# Editing a minibinder against a winged helix-turn-helix regulator

Lysine and arginine are awkward things to bind. Each ends in a positive charge that is comfortable in water, yet each carries that charge on a stalk of carbon that can be buried. The site considered here, on a winged helix-turn-helix transcriptional regulator from the Bacteroidota/Chlorobiota group, scatters these residues among aromatic and aliphatic ones. A binder has to accommodate both charge and grease within a small area.

The target sequence: MPVTKKQPIKKEECTQYMLPLRDALNVLSGKWKIIILLALSMKDYRFKELQGEIDGIAAKMLSKELKELEENELIKRTVYDTMPIAIVYSITPYGKSLENVIEELRKWGLKHRKRIIKPVGGVIF

The starting design, a 65-residue minibinder: MEITDEEFERAERAGKVVVIDNFPLENVEKLIQEGEVILLSKDPSVVEFYDLKTGEIYLADINLQ

The predicted pose of the binder on its target:
């Protein structure tokens, strides 16, 4: 039997190909989730610290984004029984698995940024 | 009772929002019982409430102790 041959594309196969991408976009949607994941990949933070690290994020928006990220198990909210008690947000191993995805998005974003601010005359900063 | 994201953000820009990293759940319960605050959200880990005396909105990360 031939090892390779062209097979017809079935509707079910096309749907199965697109669904994982749709799932990823749903999980990472919004302007802040990837930025939050990047920050937490570098350090664990308490809420106010994280808000301060992410310029321009409103407290209610951060609270909502953290809740959604936690629901998808990309981050973890831990209550430490210390004096005083500390509530700390950290990235999970599952959240860290997005590291290469985030880096490729950053690289693509850099290319796109150069298209927007490309100077007349060809000199690049 | 709940406020919109836009109303919250407007209050925050006006300096009327106080963020608390660690707040005992029992303290929220006491403030509600004493009629000093109005609860704005019911998320069990992060609570929003309106302080009737100061007019400030609190967003408080709740410890369960």
């Amino acid at each position: 039997m031939p090892v390779t041959k062209k097979q017809p594309i079935k509707k079910e196969e096309c749907t199965q190909y697109m669904l994982p991408l749709r799932d990823a976009l749903n999980v990472l949607s919004g302007k802040w989730k990837i930025i939050i994941l990047l920050a937490l990949s570098m350090k664990d933070y308490r809420f106010k610290e994280l808000q301060g690290e992410i310029d321009g994020i409103a407290a209610k928006m951060l609270s909502k984004e953290l809740k959604e990220l936690e629901e998808n198990e990309l981050i973890k909210r831990t209550v430490y029984d210390t004096m005083p008690i500390a509530i700390v947000y950290s990235i999970t191993p599952y959240g860290k698995s997005l590291e290469n995805v985030i880096e490729e998005l950053r690289k693509w974003g850099l290319k796109h940024r150069k298209r927007i601010i490309k100077p007349v005359g060809g000199v690049i900063f | 009772m709940e406020i919109t994201d836009e109303e919250f953000e407007r209050a925050e820009r006006a300096g009327k929002v106080v963020v608390i990293d660690n707040f005992p759940l029992e303290n929220v319960e006491k403030l509600i019982q004493e009629g000093e605050v109005i609860l704005l959200s019911k998320d069990p880990s992060v609570v929003e409430f309106y302080d009737l005396k100061t007019g400030e909105i609190y967003l408080a990360d709740i410890n369960l102790q």

All the structures and binding effects described here are computed, and none has been measured.

The starting model sets the binder's first helix, strands and loops against the target. The binder's Asp43, Glu48 and Asp61 form salt bridges with the target's Lys67, Lys60 and Arg77, respectively, while its Val19 and Leu59 rest against the target's Phe47. Each variant is made from the best design so far and compared with it. Edited residues always belong to the binder.

## Ser45→Ala and Val46→Phe

Between the starting design and the variant with Ser45→Ala and Val46→Phe, the variant is predicted to be the better binder.

Val46, on the third strand, only grazes the target's Ser63 and Tyr89. Phenylalanine reaches farther and settles against the target's Phe47, Ser63 and Lys67, plausibly filling space that valine leaves empty. In the adjoining loop, position 45 trades a backbone hydrogen bond to the target's Arg77 for packing against it. The binder's Asp21 also gains a salt bridge with the target's Arg46. The ring is an appealing explanation, but this comparison cannot separate the edits. Both are carried forward.

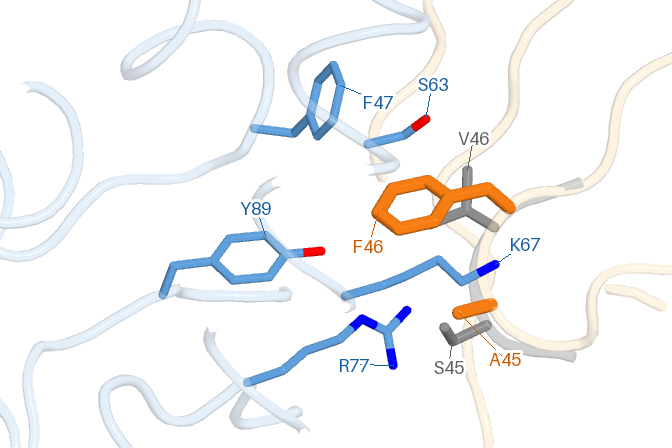
Val46→Phe and Ser45→Ala near the target's Phe47, Ser63, Lys67 and Arg77, with old side chains in gray, new ones in orange and target residues in blue. Only one of the repeated predictions is pictured each time, with dashes for its possible hydrogen bonds; only those that persist from model to model count as bonds in the text.

## Ala45→Tyr

Following Ala45→Tyr, predicted binding to the target is enhanced.

Alanine meets only the target's Arg77. Tyrosine keeps that contact, extends to the target's Glu70 and hydrogen-bonds to it. This looks like a good chemical match, since a flat ring can lie along an arginine while its hydroxyl donates to a carboxylate. Tyr45 stays.

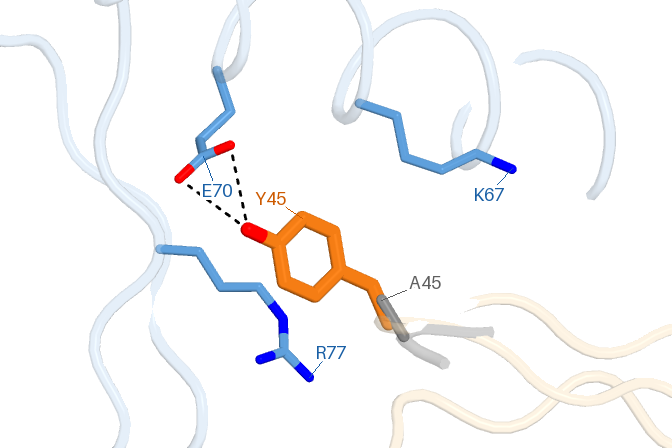
Ala45→Tyr with the target's Lys67, Glu70 and Arg77.

## Phe8→Leu

The computed verdict on Phe8→Leu is greatly reduced binding.

Phe8 projects from the first helix onto the target's Lys60. With leucine, the model finds no reliable placement for the binder, so there are no new contacts to interpret. Leucine is hydrophobic too, which suggests that the size or flat face of the ring matters, either against the lysine or within the binder's own fold. Phe8 is retained.

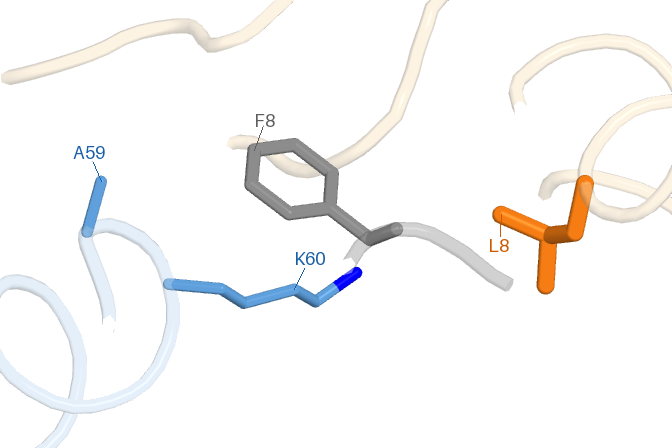
Phe8→Leu, laid onto the earlier design's pose, beside the target's Ala59 and Lys60.

## Phe46→Asn

Making the edit Phe46→Asn would probably compromise binding.

Asparagine hydrogen-bonds to the target's Ser63 but gives up the ring's packing against that residue and the target's Phe47 and Lys67. The binder's Asp43 also stops leaning on that lysine. A hydrogen bond that water could equally supply seems poor payment for the lost nonpolar surface, and the edit is dropped.

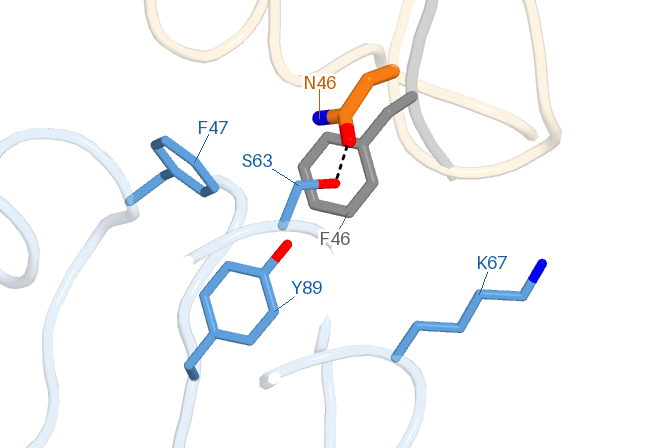
Phe46→Asn among the target's Phe47, Ser63, Lys67 and Tyr89.

## Phe8→Gln and Glu12→Lys

Together, Phe8→Gln and Glu12→Lys likely make a far looser binder than the best design so far.

Both sit on the first helix, where Phe8 covers the target's Lys60 and Glu12 hydrogen-bonds to the target's Gln51 and the backbone of its Ala59. Lysine cannot accept hydrogen bonds through its side chain as glutamate does, and it adds positive charge near a basic surface. The variant has no dependable bound structure. Losing Phe8 might be enough to explain that, so the cost of Lys12 is unknown. Neither edit is kept.

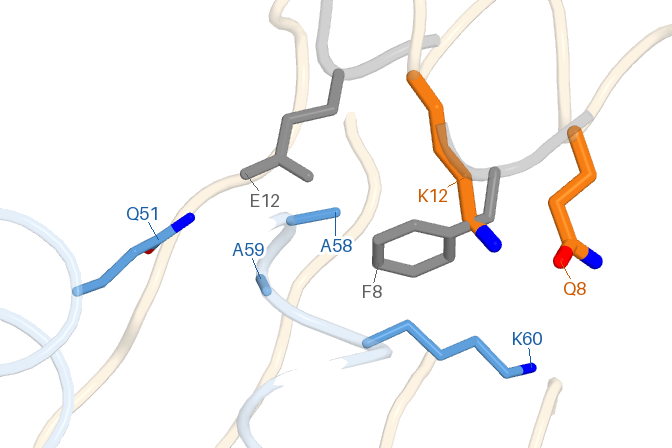
Glu12→Lys and Phe8→Gln, laid onto the earlier design's pose, near the target's Gln51, Ala58, Ala59 and Lys60.

## Glu48→Asp and Leu59→Phe

The next variant adds Glu48→Asp and Leu59→Phe to the best design so far, and it is modelled as the stronger binder.

On the third strand, the shorter Asp48 preserves the salt bridge with the target's Lys60, though it no longer lies along that side chain. On the fourth, Phe59 keeps leucine's contacts with the target's Phe47, Ala59 and Lys60 and also reaches its Ser63. The binder's Asp21 gains a hydrogen bond to the backbone of the target's Phe47. A larger ring beside a shorter acid may simply fit better, though neither is tested alone. Both go forward.

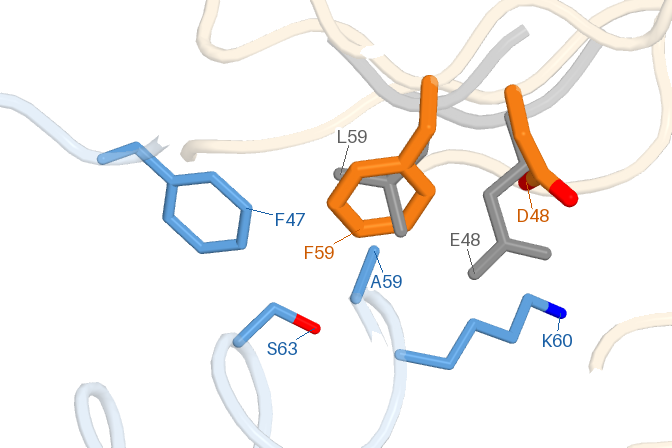
Leu59→Phe and Glu48→Asp with the target's Phe47, Ala59, Lys60 and Ser63.

## Asn22→Lys and Asp48→His

Set against the variant with Asn22→Lys and Asp48→His, the best design so far is predicted to be much the better binder.

The loop residue Asn22 touches the target's Ile85 and Ile87 and hydrogen-bonds to the backbone of the former. Lysine brings a charge to that nonpolar patch, while histidine removes the negative partner of the target's Lys60. Either could do harm, and with no trustworthy model of the complex the blame cannot be divided. Both are discarded.

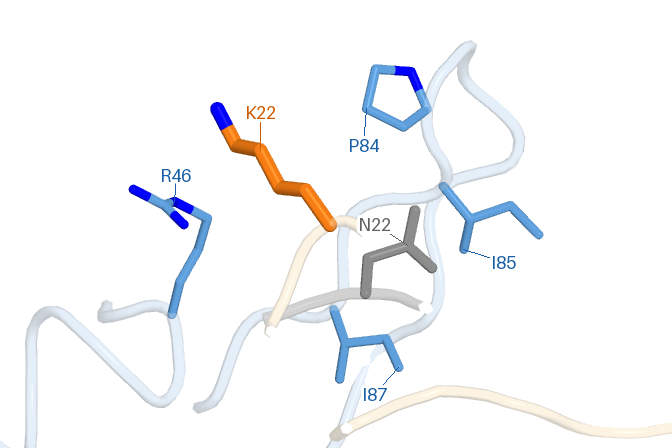
Asn22→Lys near the target's Arg46, Pro84, Ile85 and Ile87.

## Asp5→Ser, Phe8→Asn and Asp43→Glu

After Asp5→Ser, Phe8→Asn and Asp43→Glu, expected binding is sharply reduced.

Asp5, on the first helix, only brushes the target's Lys60. Asp43, on the second strand, pairs with the target's Lys67, and glutamate at least conserves its charge. The binder again has no convincing placement, as in the other variants lacking Phe8, so the missing ring, which here lay on the target's Ala59 and Lys60, is the leading suspect. None of these edits is kept.

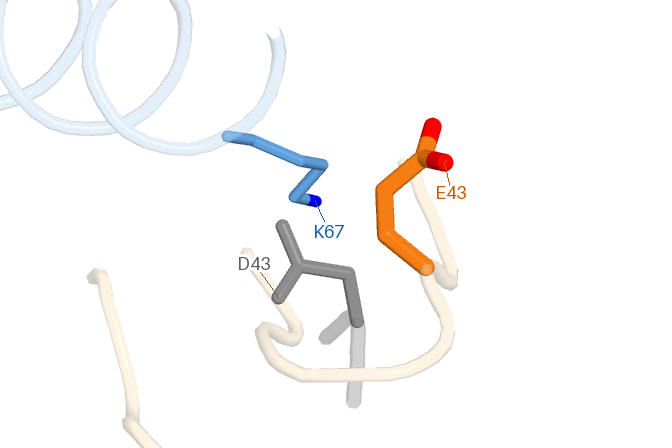
Asp43→Glu beside the target's Lys67.

## Lys42→Glu

For Lys42→Glu, the predicted verdict is reduced binding.

Neither side chain at this second-strand position makes a lasting contact with the target. Elsewhere, the binder's Asp21 loses its hydrogen bond to the backbone of the target's Phe47, and its Asn22 no longer rests against the target's Ile85. The contacts do not explain why, but extra negative charge is evidently no automatic benefit against a basic site. Lys42 remains.

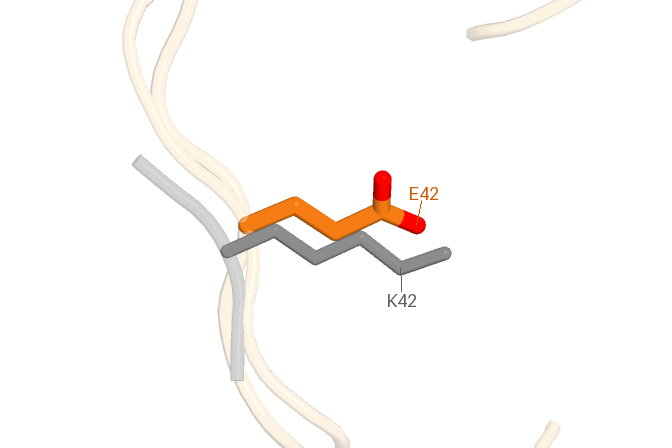
Lys42→Glu, with no target residue close enough to be drawn.

## Glu9→Asp, Asn22→Ala and Asn63→Phe

With Glu9→Asp, Asn22→Ala and Asn63→Phe in place, binding would probably improve.

Asn63, in the binder's terminal loop, touches only the target's Ile85. Phenylalanine spreads across the target's Val79, Ile85 and Ile87, aliphatic side chains well suited to a nonpolar partner. Ala22 gives up asparagine's hydrogen bond but stays against the target's Ile87. On the first helix, Asp9 retains only a faint version of glutamate's contact with the target's Ala58. Better coverage of the hydrophobic patch is a reasonable inference, although the gain belongs to the edits as a set. All three are carried forward.

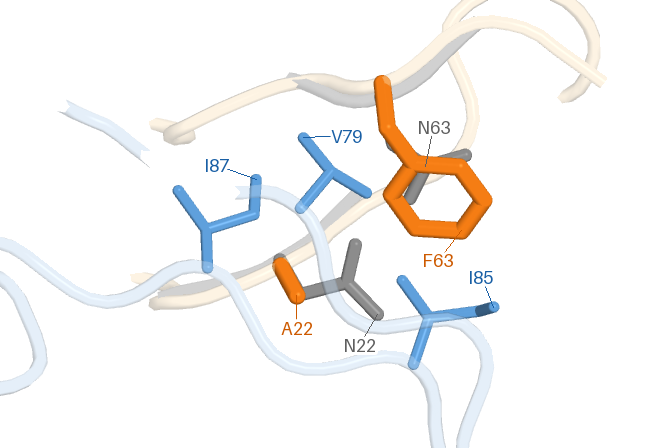
Asn63→Phe and Asn22→Ala with the target's Val79, Ile85 and Ile87.

## Glu12→Arg and Phe46→Tyr

Glu12→Arg with Phe46→Tyr likely gives a looser binder than the best design so far.

Tyr46 keeps the phenylalanine's packing and adds a hydrogen bond to the target's Tyr89. Arg12, however, loses glutamate's hydrogen bonds to the target's Gln51 and Ala59 and finds no steady replacement. The binder's Phe8 also leaves the target's Lys60, and its Phe63 leaves the target's Val79. These losses point toward the arginine without clearing the tyrosine. Both edits are set aside.

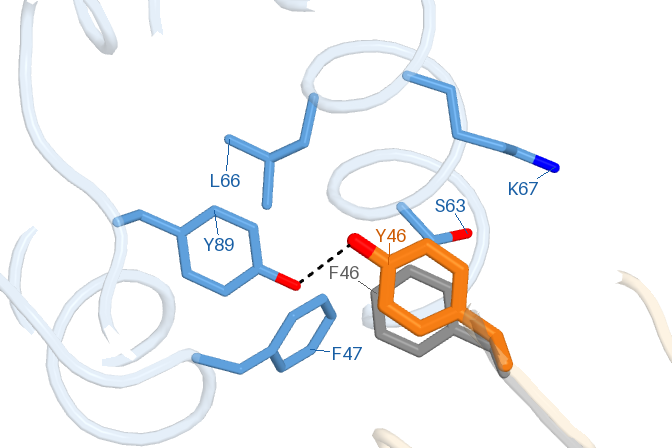
Phe46→Tyr among the target's Phe47, Ser63, Leu66, Lys67 and Tyr89.

## Val19→Arg, Asp43→Phe and Phe46→Tyr

Built from the best design so far, the variant with Val19→Arg, Asp43→Phe and Phe46→Tyr is computed to be by far the weaker binder.

Val19, on the first strand, nestles against the target's Phe47 and Lys48, where arginine would put a bulky cation next to a lysine. Phe43 removes the salt bridge with the target's Lys67. No credible bound arrangement emerges. Tyr46 was compatible with one in the previous variant, so the other edits seem the likelier causes. None is retained.

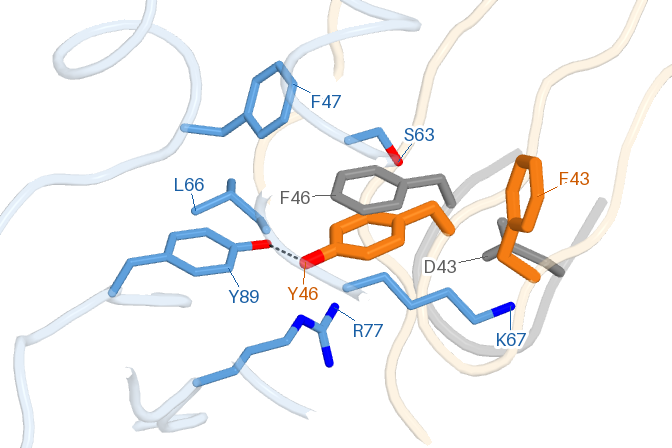
Phe46→Tyr and Asp43→Phe near the target's Phe47, Ser63, Lys67, Arg77 and Tyr89.

## Asp21→Glu, Tyr45→Pro and Asp61→Ala

Of the best design so far and the variant with Asp21→Glu, Tyr45→Pro and Asp61→Ala, the former is predicted to bind much better.

In its loop, Glu21 keeps aspartate's contacts with the target's Arg46 and Lys48 and adds a hydrogen bond to the backbone of the target's Glu49. Pro45 still meets the target's Arg77 but loses its Glu70. On the fourth strand, Ala61 forfeits the salt bridge with the target's Arg77 and the hydrogen bond to its Tyr89, and scarcely reaches its Ile87. Stripping so much from around the arginine probably outweighs any gain, and the edits are dropped.

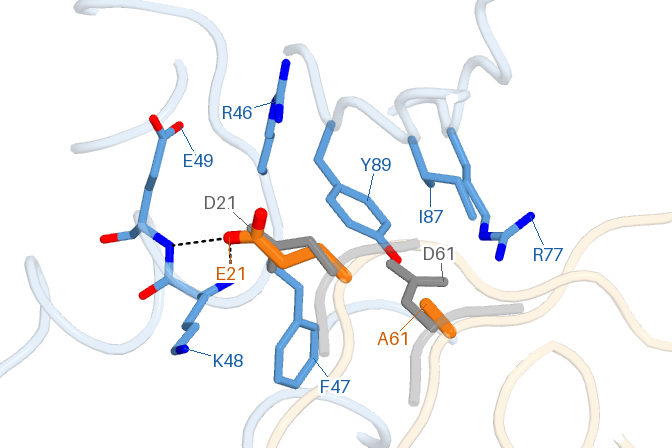
Asp21→Glu and Asp61→Ala with the target's Arg46, Lys48, Glu49, Arg77, Ile87 and Tyr89.

## Val19→Leu, Ser41→Lys and Phe59→His

Following Val19→Leu, Ser41→Lys and Phe59→His, modelled binding is essentially unaltered.

Leu19 meets the same target residues as valine. His59 keeps a ring against the target's Phe47 and hydrogen-bonds to its Ser63, while letting go of its Ala59 and Lys60. On the second strand, Lys41 replaces serine's hydrogen bond to the target's Lys60 with a nearby like charge. That looks unfavorable, so either it costs little or the other edits compensate. The best design so far stands.

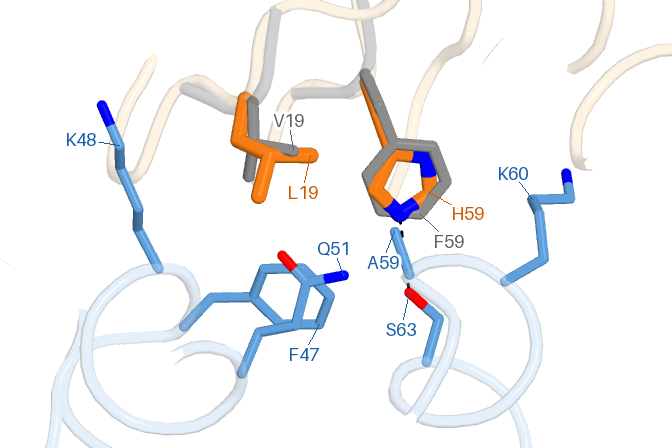
Phe59→His and Val19→Leu near the target's Phe47, Lys48, Ala59, Lys60 and Ser63.

## Phe46→Leu

On Phe46→Leu, the model's verdict is reduced binding.

Leucine still touches the target's Phe47 but falls short of its Ser63 and Lys67. Taken with the asparagine result, this suggests that hydrophobicity alone is insufficient and that the position needs the ring's span. Phe46 stays.

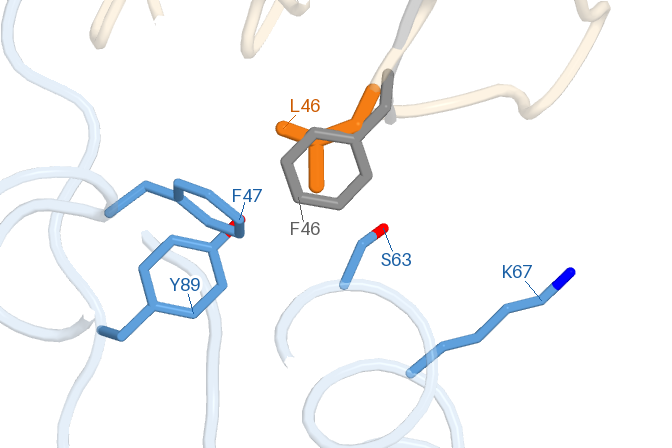
Phe46→Leu with the target's Phe47, Ser63, Lys67 and Tyr89.

## Asp5→Lys, Ser41→Gly and Tyr45→Gln

If Asp5→Lys, Ser41→Gly and Tyr45→Gln were made, binding would probably be about the same.

Lys5, like the aspartate, sits at the fringe of the interface, and Gly41 loses the hydrogen bond to the target's Lys60. Gln45 reproduces much of what tyrosine does, lying against the target's Arg77 and hydrogen-bonding to its Glu70, and it adds a backbone hydrogen bond to the arginine. Reach and a donor group may therefore matter more here than aromaticity. With no predicted gain, the edits are not adopted.

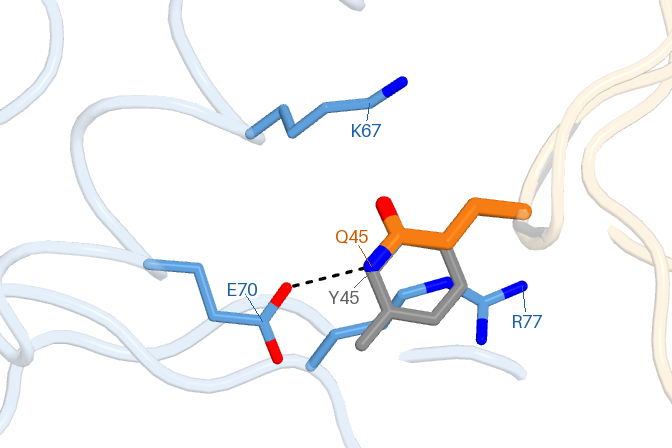
Tyr45→Gln beside the target's Lys67, Glu70 and Arg77.

## The resulting design

The best design overall differs from the start by Glu9→Asp, Asn22→Ala, Ser45→Tyr, Val46→Phe, Glu48→Asp, Leu59→Phe and Asn63→Phe. It is predicted to bind far better than the starting design, and its interface is modelled with confidence.

Its sequence: MEITDEEFDRAERAGKVVVIDAFPLENVEKLIQEGEVILLSKDPYFVDFYDLKTGEIYFADIFLQ

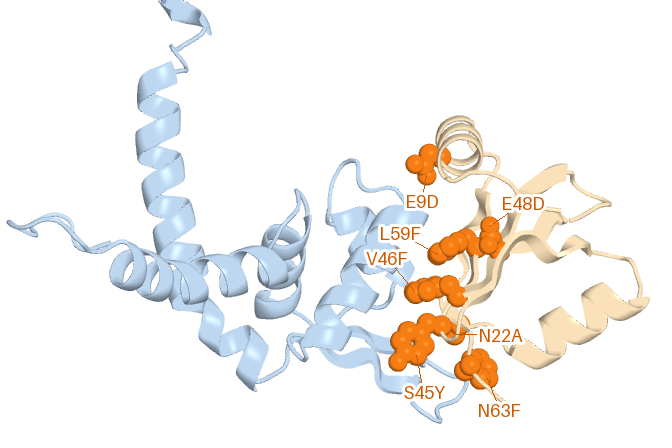
The whole final complex, with the target in pale blue, the binder in pale orange and the side chains that differ from the start as orange spheres.

## What this target wants from a binder

The predictions favor rings on the target's nonpolar surfaces. The best evidence is for the binder's Phe8, against the target's Lys60, and Phe46, spanning the target's Phe47, Ser63 and Lys67, since leucine replaces neither. Phenylalanines at binder positions 59 and 63 are supported only in combination with other edits. The first adjoins the target's Phe47, where histidine may also serve, and the second covers the target's Val79, Ile85 and Ile87. Binder position 19 appears to suit an aliphatic residue.

Among polar contacts, the predictions favor a long hydrogen-bond donor at binder position 45, tyrosine or possibly glutamine, to link the target's Glu70 and Arg77. They also support keeping acids at binder positions 43, 48 and 61, opposite the target's Lys67, Lys60 and Arg77, and Glu12 by the target's Gln51, though none of these is tested in isolation. Binder positions 5 and 41 look more forgiving.

The changes to avoid, on these predictions, are replacing Phe8, shrinking Phe46, removing the paired acids and putting positive charge at binder positions 12, 19 or 22, the last two cautions resting on combined edits. Negative charge seems most useful where it has a specific partner, as adding it at binder position 42, which has none, lowers predicted binding.